Substitutions in a nanobody against a Micrococcaceae protein

The target was a DNA primase/nucleoside triphosphatase C-terminal domain-containing protein from Micrococcaceae, or possibly one domain of it: MEHEQIESFLNEAVSADPGADEGLSRDELFGLYTSWCFLNQRKPVADSVLWAKLRERQINPDHNTLAMIGPAAADYILASAPAIT

The starting nanobody, numbered sequentially along its chain, was: EVQLLESGGGLVQPGGSLRLSCAASGFTVNSYYMSWVRQAPGKGPEWVSGINSRSGPTYYADSVKGRFTISRDNSKNTLYLQMNSLRAEDTAVYYCARPGGRSDDSGGAYRGQGTLVTVSS

Here is the predicted structure of the unmutated complex.
Amino acid sequence: MEHEQIESFLNEAVSADPGADEGLSRDELFGLYTSWCFLNQRKPVADSVLWAKLRERQINPDHNTLAMIGPAAADYILASAPAIT
Amino acid sequence: EVQLLESGGGLVQPGGSLRLSCAASGFTVNSYYMSWVRQAPGKGPEWVSGINSRSGPTYYADSVKGRFTISRDNSKNTLYLQMNSLRAEDTAVYYCARPGGRSDDSGGAYRGQGTLVTVSS
Repeated sequence: MEHEQIESFLNEAVSADPGADEGLSRDELFGLYTSWCFLNQRKPVADSVLWAKLRERQINPDHNTLAMIGPAAADYILASAPAIT
Repeated sequence: EVQLLESGGGLVQPGGSLRLSCAASGFTVNSYYMSWVRQAPGKGPEWVSGINSRSGPTYYADSVKGRFTISRDNSKNTLYLQMNSLRAEDTAVYYCARPGGRSDDSGGAYRGQGTLVTVSS
């Protein structure tokens, strides 16, 4: 189910760093979620569904102190383009 | 501008030790969650270790727990990975990473170009 999928994502790929100056952006959260879905052979839901589920858990996708962990974090970090703008 | 530069990789025999460094500029390492990930040739990426900001806790993958230690030196703005009891399966390119944050002009997390660790007889 979509609810169970997002709970598993949060439990396996996301941790908290309450002391951090910045957490994860929307782009990072969705990218990490997409990586988690890829590794678990699941189809990702639309980003708006992800945001609604996070808000249900009082997680603000625009203002948080979350951290990425686990295999999904490794996939996301290595799949990202180098920091060049 | 955010930059991360990994160094300290090299050739080492099984059972040996190396310390990897990740020199950071453009931000204060102590203010961010930092992590190490690695990718062995022809293999998928593997998350290795993470450290919360400030005096927060450290985290390790089961495959390295008890052998690797993540740390930082705030006076040098540098993240470290001390690797002991190295094994052939630790052979990989190692990358340090920082979250992209709200100013995500790269479209993702920041990482360096990596440093190669080869564990071989």

All structures and outcomes here came from computational prediction, with nothing measured in an assay.

The first mutant was P99N/Y110R. Relative to the starting design, its predicted affinity was raised. In CDR3, P99 had only grazed the target, whereas N99 hydrogen-bonded to the backbone of target L66 and M68 and rested against A67. Y110 had no stable contact, but R110 lay against target P82 and I84. Either substitution could have supplied the gain, and both were carried forward.

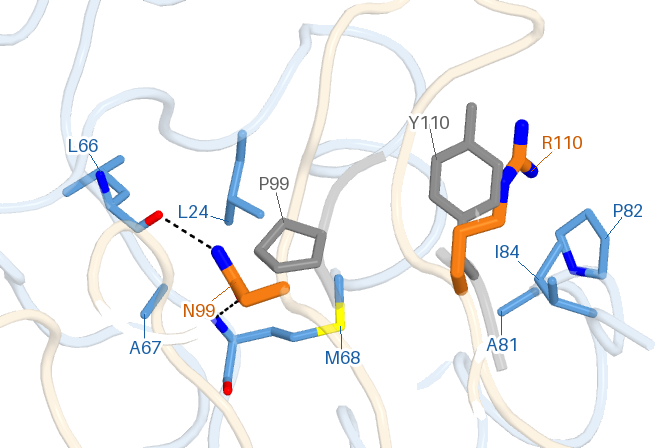
P99N/Y110R near target L66, A67, M68, P82 and I84, with old side chains gray, new ones orange and target residues blue. Throughout, dashed lines are the polar contacts of just the one model drawn; the text goes by what most predictions agree on, which may be fewer bonds.

With S31L/S53Q installed, the nanobody was predicted to be a far poorer binder than the best design so far. In CDR1, L31 lost serine's backbone hydrogen bond with target D21. In CDR2, Q53 still bonded to target D17 but no longer to the backbone of G19 and A20. The larger side chains may have fitted this loop poorly.

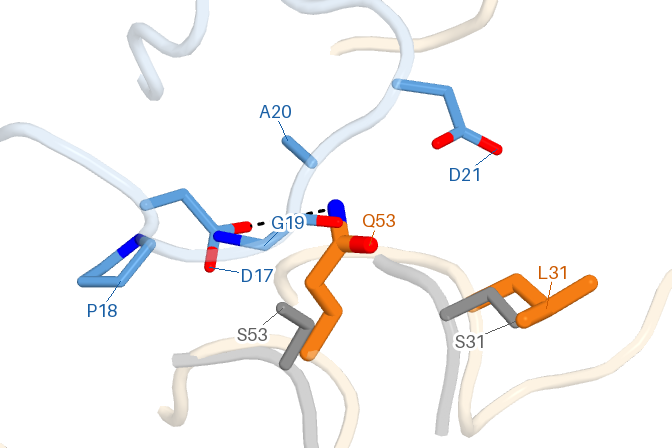
S31L/S53Q beside the target loop from D17 to D21.

The N99L/R102N mutant, built from the best design so far, was the weaker binder in prediction. L99 touched target M68 and I77, but its hydrocarbon side chain could not replace asparagine's hydrogen bonds, a plausible cost. In CDR3, N102 kept the backbone bond to target E22 while its packing shifted from E22 to S25.

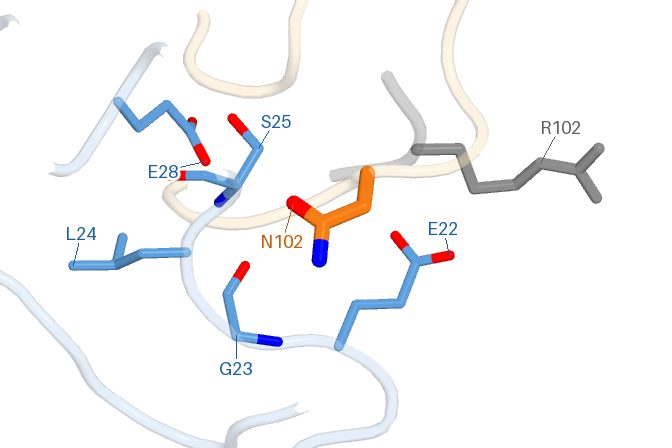
R102N with target E22, G23, L24, S25 and E28.

Carrying Y32W/R102N, the binder formed a stronger predicted interaction than the best design so far. In CDR1, the larger W32 ring lay against target E22, which tyrosine had only brushed. N102 again met target S25, and the binder's G101 backbone gained a hydrogen bond to target E28. The two contributions could not be separated, and both substitutions were kept.

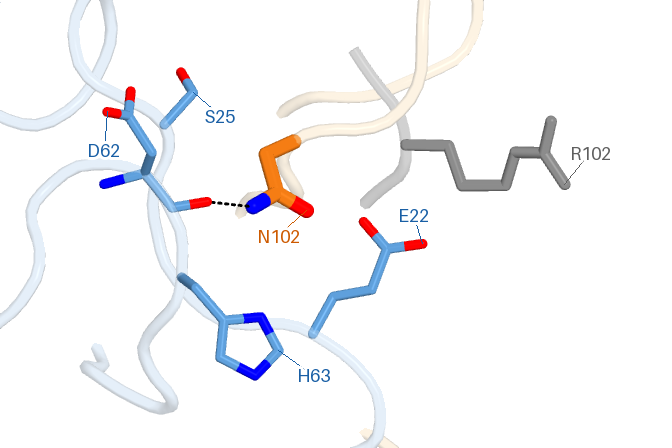
R102N near target E22, S25, D62 and H63, with the old binder overlaid on the new pose.

Next came N99P/N102R. Relative to the best design so far, predicted affinity was sharply lowered. Proline, which cannot donate hydrogen bonds, traded those to target L66 and M68 for contact with M68 and I77. R102 shifted from target S25 to E22, and the binder's S103 lost its bonds to E22.

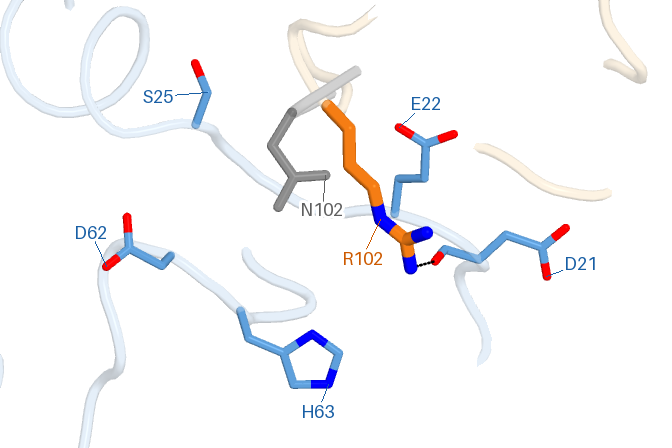
N102R with target D21, E22, S25, D62 and H63.

With S31N/A97R installed, the modelled binder was inferior to the best design so far. N31 preserved the contacts with target D21, and R97, at the base of CDR3, added a salt bridge to target E28. However, binder N102 left target S25 and binder S103 lost its bonds to target E22, suggesting that the bulky arginine disturbed CDR3.

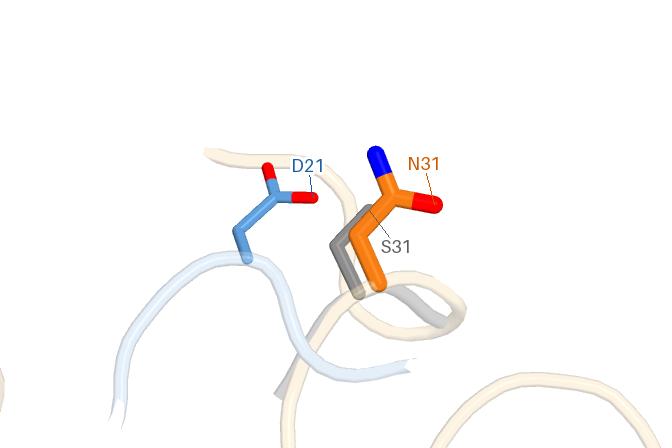
S31N beside target D21.

The N52R/R110Y mutant was made from the best design so far and was predicted to bind more weakly. R52, in CDR2, retained the hydrogen bond to the target's A16 backbone and the contact with D17, while Y110 still lay against target P82 and I84. These nearly unchanged contacts did not explain the decline.

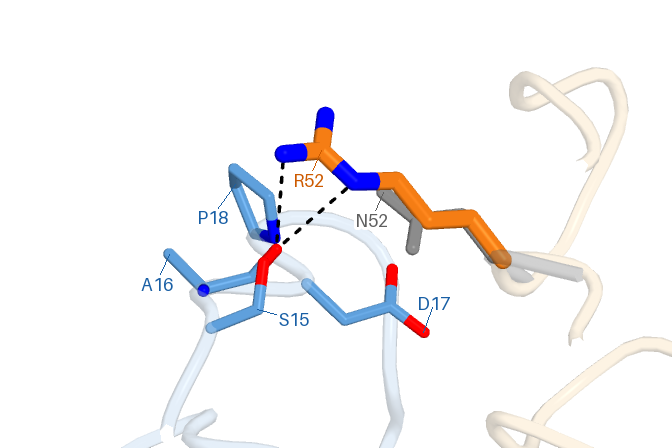
N52R with target S15, A16, D17 and P18.

Carrying S31D/G101Y, the binder had a much weaker computed interaction than the best design so far. D31 lost contact with target D21, possibly through repulsion between the carboxylates. In CDR3, Y101 touched target E22 but gave up glycine's backbone bonds to G23 and E28. Binder N52 also lost its bond to target A16.

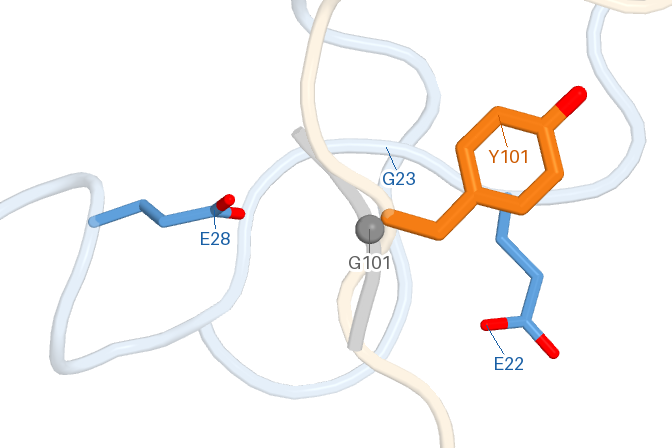
G101Y with target E22, G23 and E28.

The next mutant was Y33W/A109R. Its predicted affinity fell far below that of the best design so far. In CDR1, W33 kept tyrosine's partners and added target S15. In CDR3, R109 exchanged a backbone bond to target E28 for contacts with A81, P82 and A83. Bonds from binder N52 to target A16 and binder G101 to target G23 also disappeared, and the added contacts apparently could not compensate.

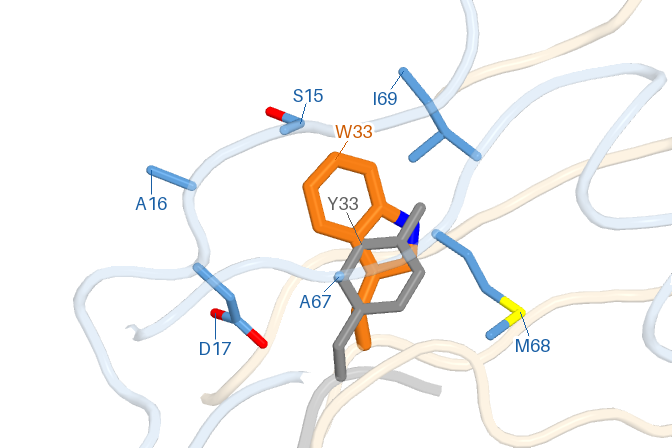
Y33W among target S15, D17, A67 and I69.

With W32Y/G101N installed, the nanobody was expected to bind less well than the best design so far. Y32 only skimmed target E22, where tryptophan had sat firmly. N101 kept glycine's backbone bonds and touched target E22 itself, but binder N52 and N102 lost their respective contacts with target A16 and S25.

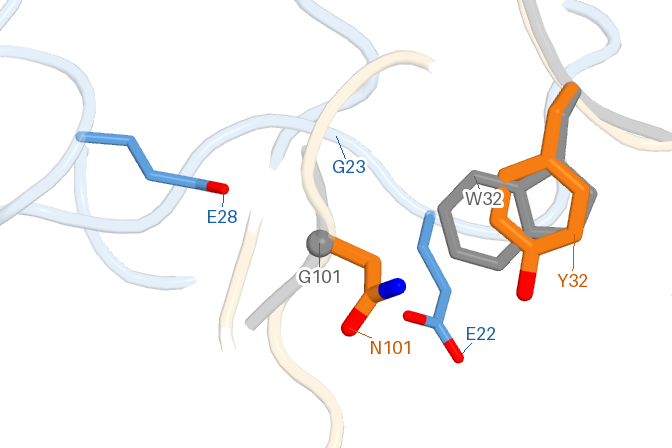
W32Y/G101N with target E22, G23 and E28.

The N52K/N99P mutant, built from the best design so far, was the weaker predicted binder. K52 preserved the contacts with target A16 and D17. P99 again forfeited the bonds to the target's L66 and M68 backbone, the more evident loss, and binder G101 no longer bonded to target E28.

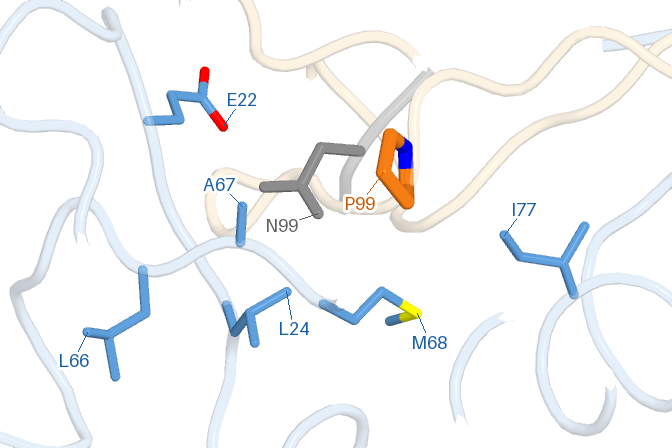
N99P with target L66, A67, M68 and I77.

Carrying N52S/G101N, the binder formed a far weaker modelled interaction than the best design so far. The shorter S52 lost the bond to target A16 and scarcely reached D17. N101 held its own backbone bonds, but those from binder N99 to target L66 and binder N102 to target E22 were lost. A side chain at 101 may have unsettled its CDR3 neighbours.

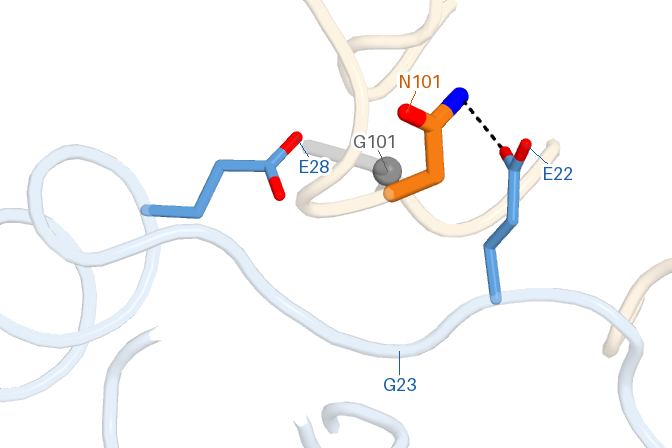
G101N with target E22, G23 and E28.

N52I/N99P followed. Relative to the best design so far, predicted affinity was greatly reduced. Nonpolar I52 stayed against target D17 but lost the bond to A16, while P99 touched target L24 in place of L66, A67 and M68. Removing two amides that bonded to the target backbone probably compounded the cost.

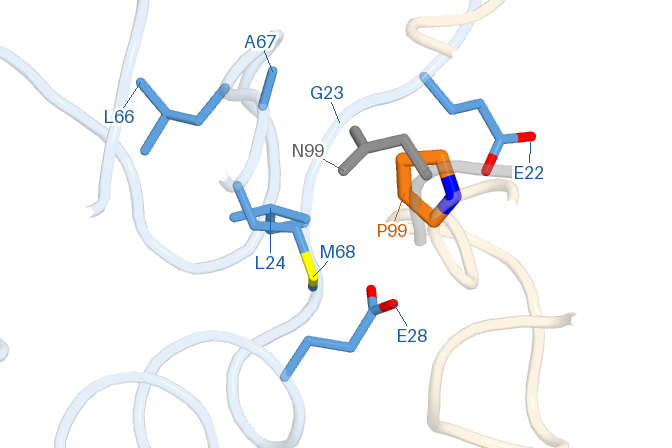
N99P with target L24, L66, A67 and M68.

With S31T/Y33N installed, the binder was predicted to be inferior to the best design so far. T31 kept its hold on target D21 and added a hydrogen bond. N33 bonded to target D17 but no longer reached I69, and binder N99 lost its bond to target L66. The new polar contacts seemed a poor exchange for the aromatic ring.

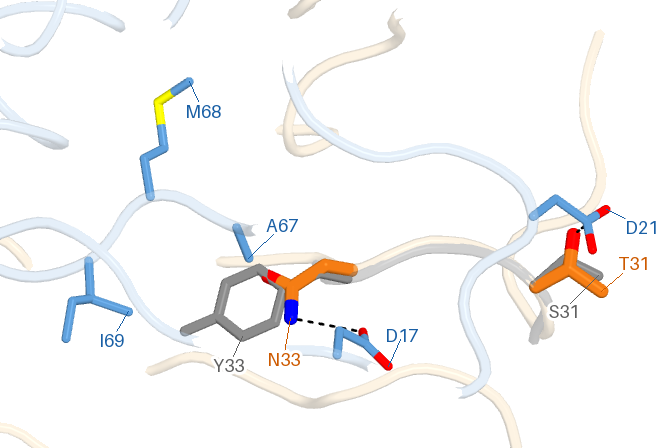
S31T/Y33N with target D17, D21, A67 and I69.

The S31D/Y33I mutant was derived from the best design so far and was computed to bind much more weakly. Aspartate at 31 again lost target D21. I33 gave up the ring's contacts with target A67 and I69 and hardly met D17. CDR2 also lost hydrogen bonds to the target backbone at A16 and G19.

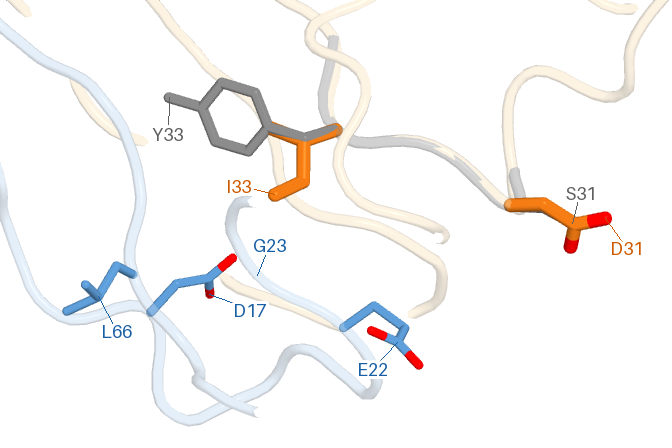
S31D/Y33I near target D17, E22, G23 and L66, with the old binder overlaid on the new pose.

Carrying G108A/R110Y, the binder made a weaker predicted interaction than the best design so far. In CDR3, A108 made only glancing contacts, Y110 lost arginine's packing against target P82 and I84, and binder A109 lost its backbone bond to target E28. Since Y110 had kept that packing alongside N52R, replacing the flexible glycine may have shifted the loop.

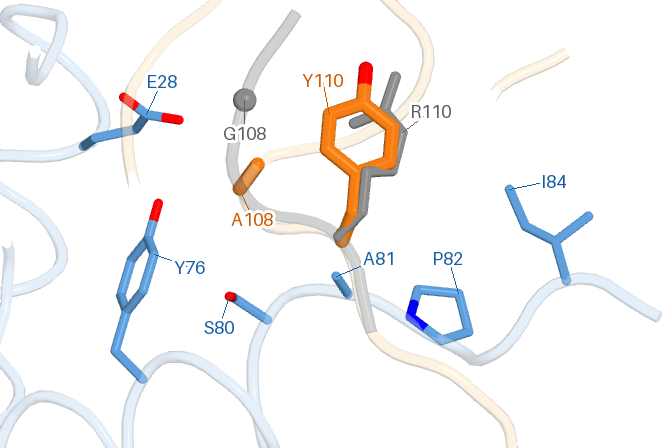
G108A/R110Y with target E28, Y76, S80, A81, P82 and I84.

Then came S53A/G100R. Relative to the best design so far, predicted affinity was lowered. Lacking a hydroxyl, A53 lost the side-chain hydrogen bonds to target D17, G19 and A20. In CDR3, R100 gained a bond to target S25 and a salt bridge with D27, but binder N99 lost its bond to target L66. The gains apparently did not cover the losses.

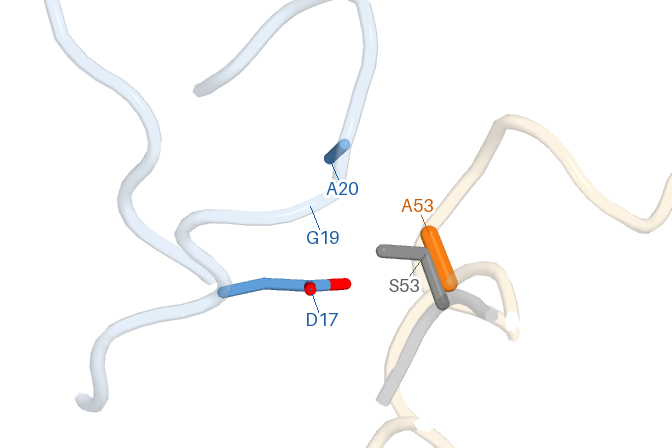
S53A with target D17, G19 and A20.

The best design overall carried Y32W/P99N/R102N/Y110R. It had a confidently modelled interface and was predicted to bind far better than the start: EVQLLESGGGLVQPGGSLRLSCAASGFTVNSWYMSWVRQAPGKGPEWVSGINSRSGPTYYADSVKGRFTISRDNSKNTLYLQMNSLRAEDTAVYYCARNGGNSDDSGGARRGQGTLVTVSS

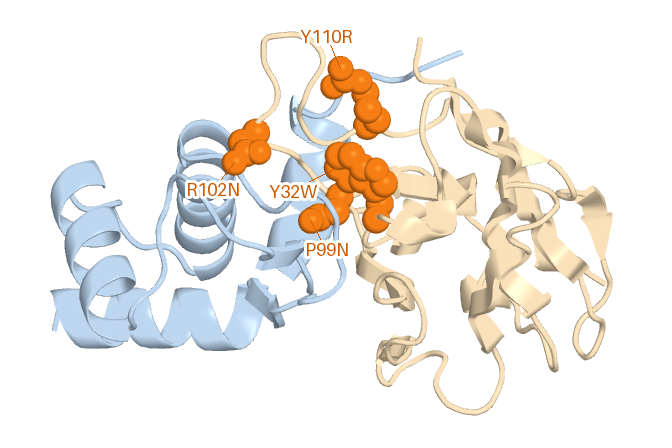
The final complex, with the target pale blue, the binder pale orange and the side chains that differ from the start as orange spheres.

Substitutions always came in pairs, so preferences at single positions remained inferences. The predictions favored compact polar side chains that bonded to the target's backbone: binder N52 to target A16, binder S53 to target G19 and A20, and binder N99 to target L66 and M68. They also favored serine at 31 beside target D21, tryptophan at 32 against target E22 and tyrosine at 33 across target D17, A67 and I69. In CDR3, they preferred glycine at 101, asparagine at 102 and arginine at 110. The binder's framework residues V37, P45, W47 and Y95, never varied, supplied hydrophobic contacts along the target from I69 to L78.

The predictions disfavored mutants with aspartate or leucine at binder position 31, proline or leucine at 99, or replacements at 33, 52, 53 or 101. Mutants that enlarged the binder's small A97, G100, G108 or A109 also fared worse, even when they formed a new salt bridge to this acidic target.